User: The target is a co-chaperone DjlA N-terminal domain-containing protein from Planctomycetota: MANWRKLTIATLLADGKIDDDEIRALRKELWEDGQIDREEVNFLIELRNSAQKKAKAKKKEVNPKFTELFFKAIQENVLKDGKIDAAEAGWLREMLFADGKIDEDEKKFLLKLKKSAKATSPQFENLYEDCMSKGRSKKK

The starting design is a 76-residue minibinder: QESLEELYEQLERLRKLLAKLGGTPPIVETIDEFRSMIKAARPTRSRSTLRFLRKLARIILRLIRRAIAKARRAAQ

Structure prediction before any mutation:
Amino acid sequence: MANWRKLTIATLLADGKIDDDEIRALRKELWEDGQIDREEVNFLIELRNSAQKKAKAKKKEVNPKFTELFFKAIQENVLKDGKIDAAEAGWLREMLFADGKIDEDEKKFLLKLKKSAKATSPQFENLYEDCMSKGRSKKK
Amino acid sequence: QESLEELYEQLERLRKLLAKLGGTPPIVETIDEFRSMIKAARPTRSRSTLRFLRKLARIILRLIRRAIAKARRAAQ
């Protein structure tokens, strides 16, 4: 089932990074119908994890244009109805912040997400506090 | 919007061309796996999954066209 996602990710990362042309392709095709569904977000999470692993192995940073695209996709998907309910908070914790550790880009994202939401949930506020007060930078 | 079958036919034509030009194995293998998934599981997949597969196929089409252009320049 997921083999084609893994193969597509391997193709995008064939030279160990996501270049600007590939980011343009991702932006165009993933937003083609004006929305990002959970399946596209899950694909982007897998892609980001793989890109970060390859960048770390080469002591390089992930392309910041991809990081921008990634967090834009997550924010749009999570804030589809303007609210971060308990289910969305649970998903965010499980998929993005499993150990409560975050880097500076993720801190900026969580702050922006909290500011952009019309309403949150106790589960999101707990996630936010866990990541901001107990989390450390991505470099431990 | 192009169907998965139309996208597969385009991918298959370009895969064959890339293989003749000595194209990279990961791109060729990706197309073979995508074909298998279209044929094996199409009736059981949700509409959102099929829409997502079409988006991935179009991304791969762009990448294979780029690889073909690169291979043609190397052959000259």

Where do they meet?

Advisor: Binder helix 2 lies against the target's first helix, around Trp4, Leu7 and Thr11. Helix 3 spans hydrophobic residues and an acidic stretch including target Asp19, Glu22, Asp33 and Glu40. All structures and outcomes here are computational predictions, not measurements. Each design is compared with the parent sequence, the best so far, and only improvements carry forward.

User: Binder Leu63 packs on target Leu12 and Glu22. What is your verdict on Leu63 to Arg: help, hindrance or neither?

Advisor: Neither, by prediction. Arginine forms salt bridges with target Asp15 and Glu22 but leaves Leu12, and binder Lys55 loses contacts, so the effects may cancel.

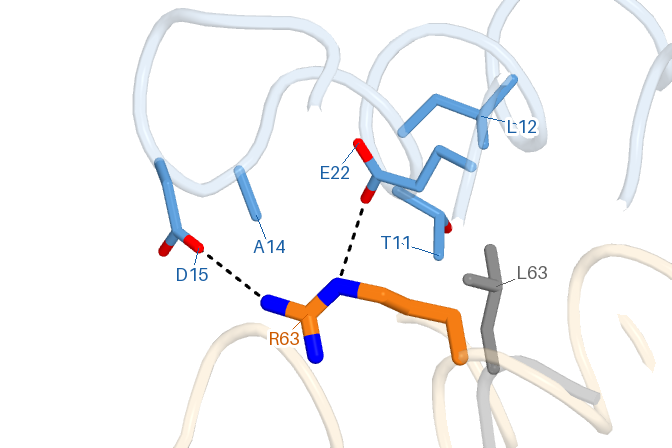
Leu63 to Arg near target Leu12, Asp15 and Glu22, with the old side chain gray, the new orange and target residues blue. Here and below, any dashes link polar atoms that lie close in one sampled model; the description keeps to bonds found in a majority of the models.

User: Binder Met37 rests on target Met1 and Trp4. State whether Met37 to Arg is favourable.

Advisor: It looks neutral in the model. Arginine lies against target Asn3 and Trp4, its stem perhaps substituting for methionine.

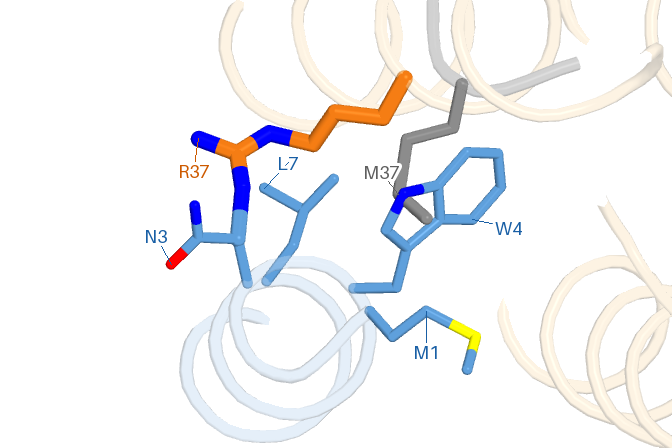
Met37 to Arg beside target Met1, Asn3 and Trp4.

User: Binder Thr30 packs on target Leu7 and hydrogen-bonds to its backbone and to Thr11. Is Thr30 to Ile predicted to bind more strongly?

Advisor: Yes, it appears stronger and becomes the parent sequence. Isoleucine only grazes those residues, though binder Ile38, Thr49 and Ile59 gain packing. A nonpolar side chain may suit this patch, but its own contacts don't explain the gain.

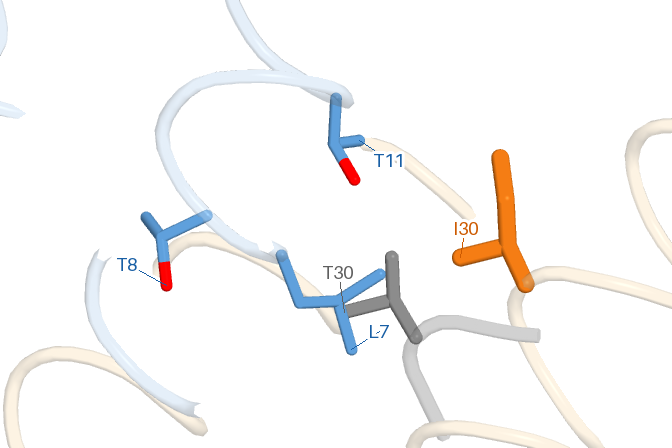
Thr30 to Ile beside target Leu7, Thr8 and Thr11.

User: Binder Leu53 touches target Met1 and Trp4. Is Leu53 to Met worse than the parent sequence?

Advisor: Yes, it is predicted to be worse. Methionine keeps both partners, so the contacts offer no explanation; its greater flexibility might be a cost.

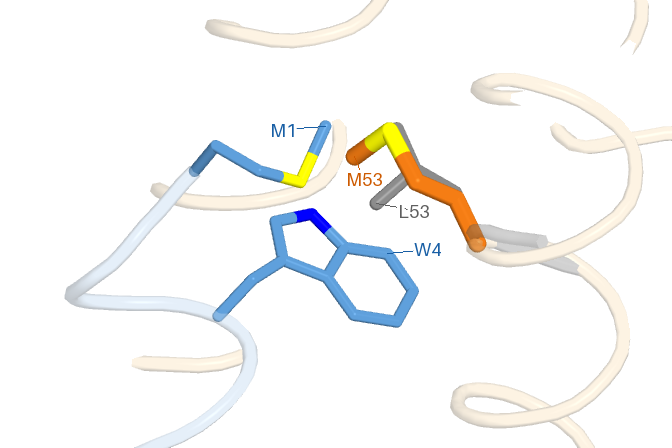
Leu53 to Met against target Met1 and Trp4.

User: Binder Glu33 leans on target Leu7. Can Glu33 to Gln be regarded as beneficial?

Advisor: No, it is computed to be inconsequential. Glutamine packs there too, suggesting the negative charge is dispensable.

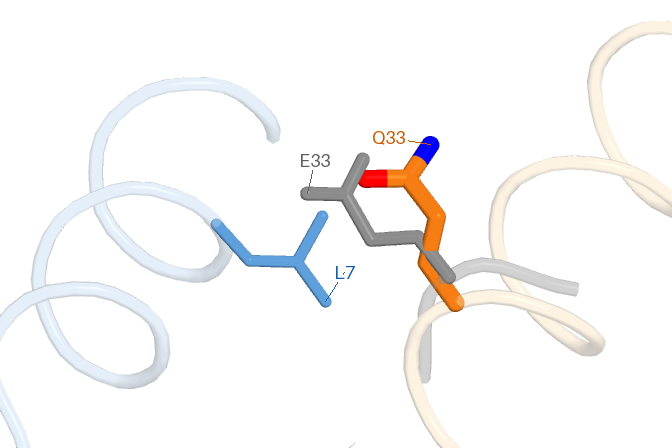
Glu33 to Gln beside target Leu7.

User: Binder Ile27 now has no steady target contact, while Met37 touches target Asn3, Trp4 and Leu7. Would binding be better or worse after Ile27 to Leu with Met37 to Ala?

Advisor: Better, in the prediction, and both edits enter the parent sequence. Leu27 makes no lasting contact either, and Ala37 touches only target Trp4. Binder Glu29 and Ile30 gain packing on target Leu7, so helix 2 may settle differently, but neither edit can be credited alone.

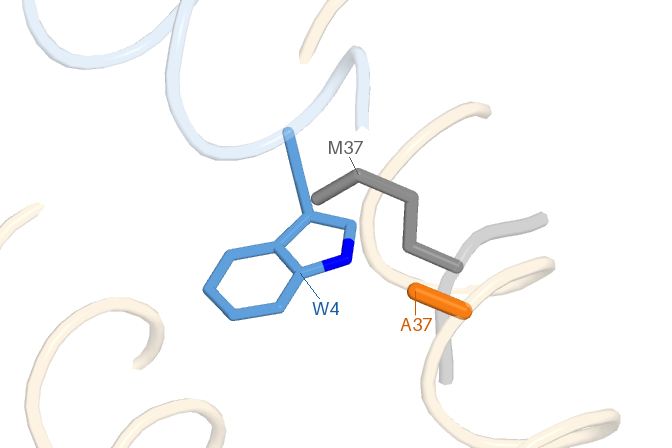
Met37 to Ala beside target Trp4, with the old binder laid onto the new pose.

User: Binder Ile60 sits on target Thr8 and Thr11. Does Ile60 to Tyr help or hinder?

Advisor: It is a large predicted hindrance. Tyrosine hydrogen-bonds to target Thr8, but binder Phe34 loses target Trp4, and binder Phe52 and Leu56 lose target Arg5. The ring is probably too bulky here.

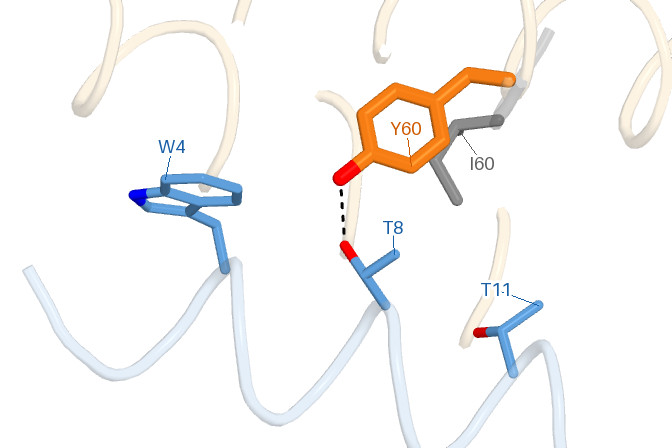
Ile60 to Tyr among target Trp4, Thr8 and Thr11.

User: Binder Gln1 hydrogen-bonds to target Glu32, and binder Arg66 forms salt bridges with target Asp19, Asp21 and Glu22. Is Gln1 to Lys with Arg66 to Val favourable or unfavourable?

Advisor: Unfavourable, as modelled. Lysine keeps packing but no hydrogen bond, and valine merely brushes target Asp21. Leaving the acidic cluster without that arginine is a plausible cause, though the edits are not separated.

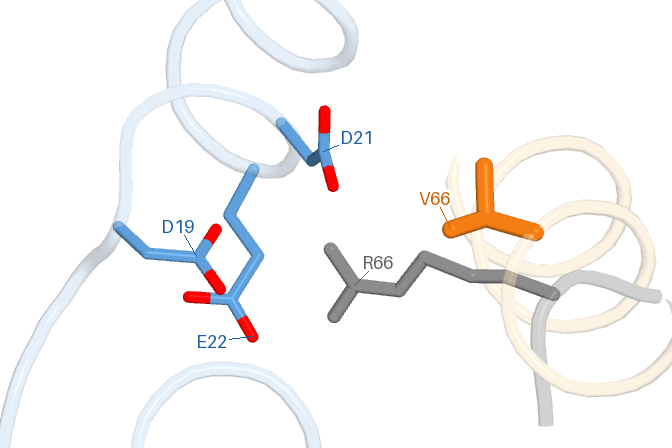
Arg66 to Val facing target Asp19, Asp21 and Glu22.

User: Binder Ile30 packs on target Leu7. Is Ile30 to Leu expected to bind more strongly?

Advisor: Yes, it is predicted to be stronger and becomes the parent sequence. Leucine reaches target Trp4, Leu7 and Thr8, and binder Glu29 gains a hydrogen bond to target Asn3. Branching farther from the backbone probably lets leucine fill this patch better.

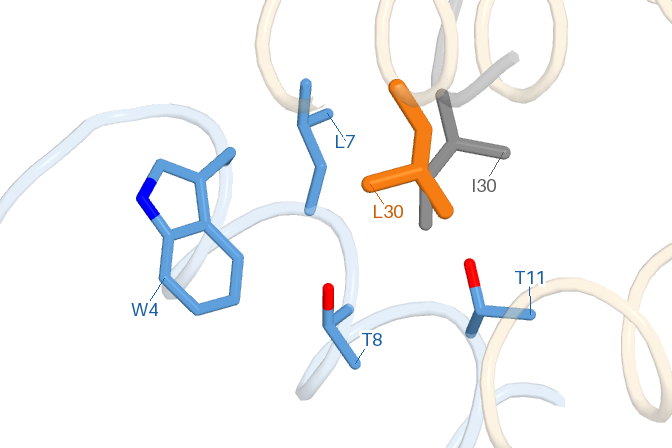
Ile30 to Leu among target Trp4, Leu7 and Thr8.

User: Besides that hydrogen bond, binder Glu29 touches target Leu7, while binder Arg58 forms a salt bridge with the target's own Glu29. Is Glu29 to Gln with Arg58 to Tyr worse?

Advisor: No, it is predicted to be equivalent. Both positions keep their packing but lose their polar links, which may therefore contribute little.

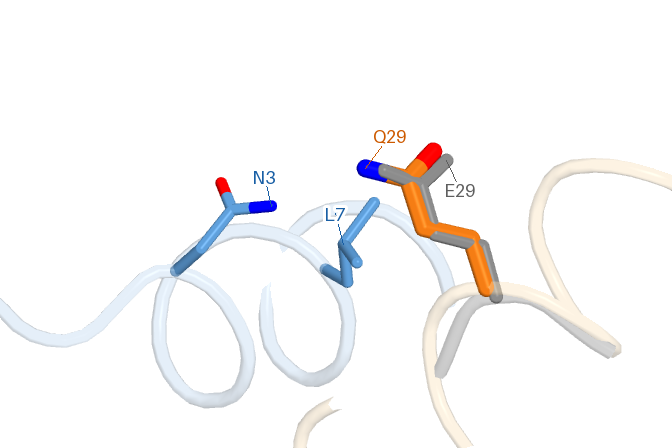
Binder Glu29 to Gln beside target Asn3 and Leu7.

User: Binder Leu63 now contacts target Thr11, Leu12 and Glu22. Is Leu63 to Tyr beneficial?

Advisor: No, the model finds it detrimental. Tyrosine hydrogen-bonds to the backbone of target Thr11 but leaves Leu12, and binder Leu30 loses target Trp4. Arginine also left Leu12 without harm, so the rigid ring, with no compensating salt bridges, may be the problem.

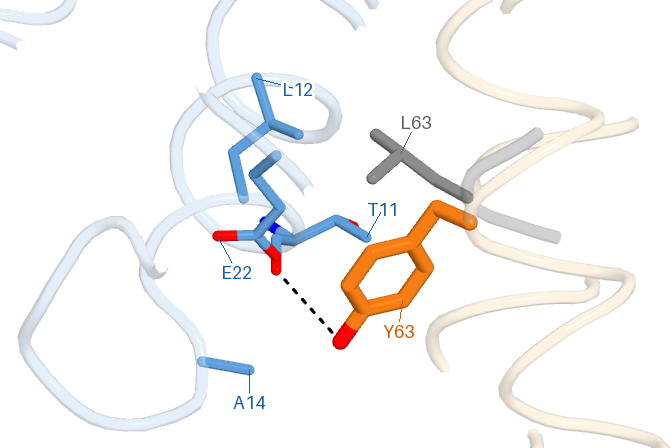
Leu63 to Tyr near target Thr11, Leu12 and Glu22.

User: Binder Glu33 now rests on target Asn3 and Trp4. Would binding be better or worse after Glu33 to Arg?

Advisor: Worse, the prediction says. Arginine packs on target Leu7 instead, and binder Ile60 loses target Trp4. Since glutamine was tolerated, added length or positive charge is a likelier cause than losing the acid.

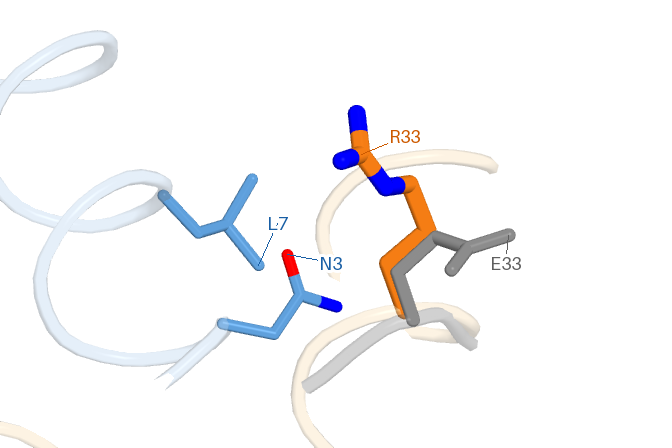
Glu33 to Arg near target Asn3 and Leu7, with the old binder laid onto the new pose.

User: Binder Leu30 nestles against target Trp4, Leu7 and Thr8. What is your verdict on Leu30 to His?

Advisor: A major hindrance, by prediction. Histidine abandons all three, touching target Ala10 and hydrogen-bonding to Thr11. A polar ring seems a poor substitute for aliphatic packing.

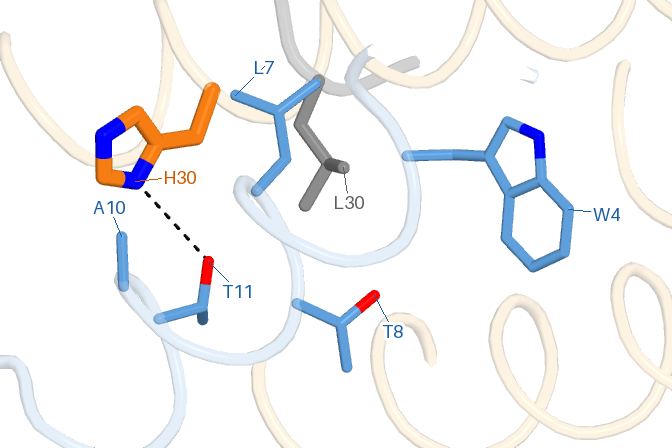
Leu30 to His near target Trp4, Leu7, Ala10 and Thr11.

User: Back at binder Glu33, against target Asn3 and Trp4, state whether Glu33 to Ala is favourable.

Advisor: It is modelled as neutral. Alanine keeps only target Trp4, again suggesting that the acid is unnecessary.

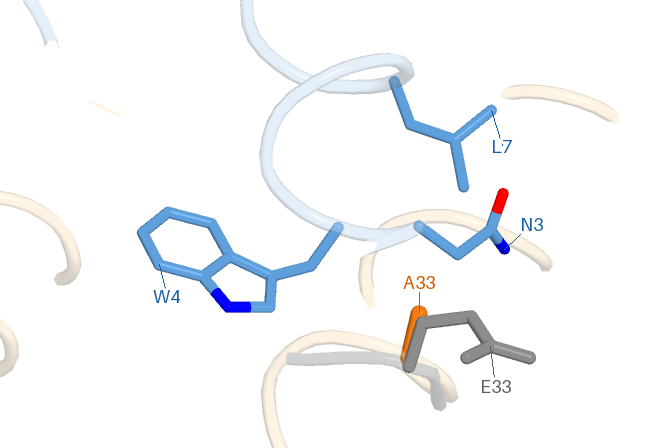
Glu33 to Ala beside target Asn3, Trp4 and Leu7.

User: Binder Lys55 forms salt bridges with target Asp33 and Glu40 and hydrogen-bonds to the backbone of target Leu30 and Gln35. Binder Leu30 covers target Trp4, Leu7 and Thr8. Is Leu30 to Ala with Lys55 to Arg predicted to bind more strongly?

Advisor: No, it appears far weaker. Arginine keeps those links and adds a salt bridge to target Glu32, while alanine scarcely reaches target Leu7. Lost hydrophobic packing is the likelier cause, although neither edit appears alone.

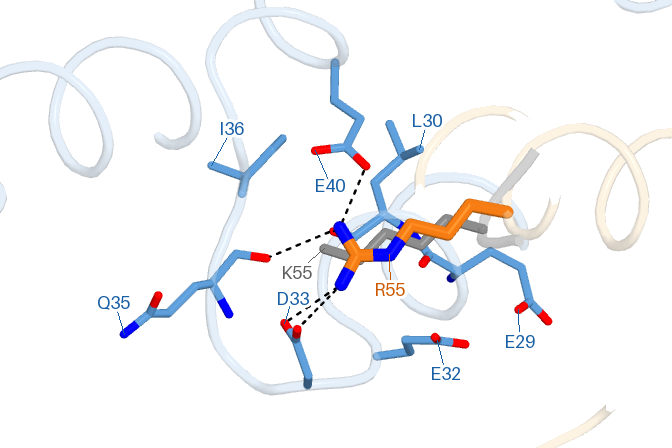
Lys55 to Arg among target Glu32, Asp33, Gln35 and Glu40.

User: Binder Lys55 has that same network, and binder Arg58 pairs with target Glu29. Is Lys55 to Val with Arg58 to Lys worse?

Advisor: Yes, it is predicted to be much worse. Valine packs on target Glu29 and Leu30 with no polar links, and Lys58 keeps packing but no salt bridge. An earlier design lost the bridge at 58 without harm, which points toward position 55 without proving it.

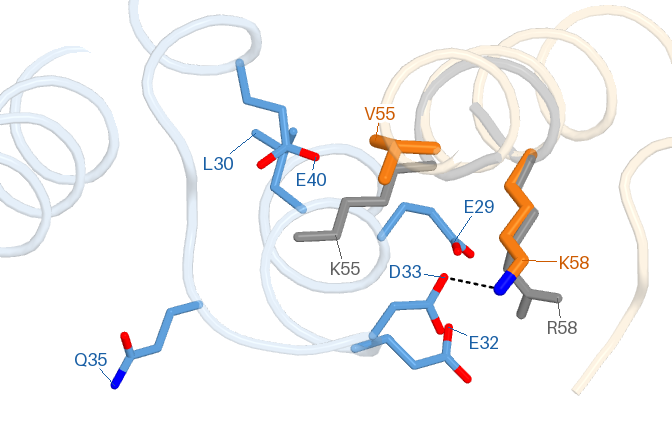
Lys55 to Val and Arg58 to Lys near target Glu29, Leu30, Asp33 and Glu40.

User: Which design is best overall?

Advisor: The one carrying Ile27 to Leu, Thr30 to Leu and Met37 to Ala: QESLEELYEQLERLRKLLAKLGGTPPLVELIDEFRSAIKAARPTRSRSTLRFLRKLARIILRLIRRAIAKARRAAQ

It is predicted to bind far better than the start, with a confidently modelled interface.

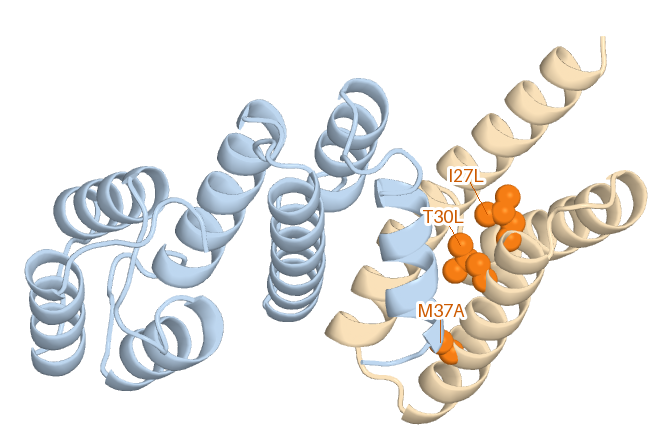
The final complex, with the target pale blue, the binder pale orange and side chains that differ from the start as orange spheres.

User: What does this target want from a binder?

Advisor: The predictions favour aliphatic packing on its first helix. Leucine does best of the residues tried at binder position 30, against target Trp4, Leu7 and Thr8, supported by binder Leu53 and Ile60. Binder Phe34, Phe52 and Leu56 also surround target Trp4, though they are untested. Alanine at 37 is favoured together with leucine at 27.

For the acidic stretch, the predictions favour long, positive side chains: binder Lys55 at target Asp33 and Glu40, and binder Arg66 at target Asp19, Asp21 and Glu22, although that evidence comes from paired edits. Binder positions 29, 33 and 58 look more forgiving, and 63 accepts leucine or arginine.

They disfavour histidine at 30, tyrosine at 60 or 63, methionine at 53 and arginine at 33, and probably short side chains at 30, 55 and 66. A new hydrogen bond does not appear to repay disturbed packing here.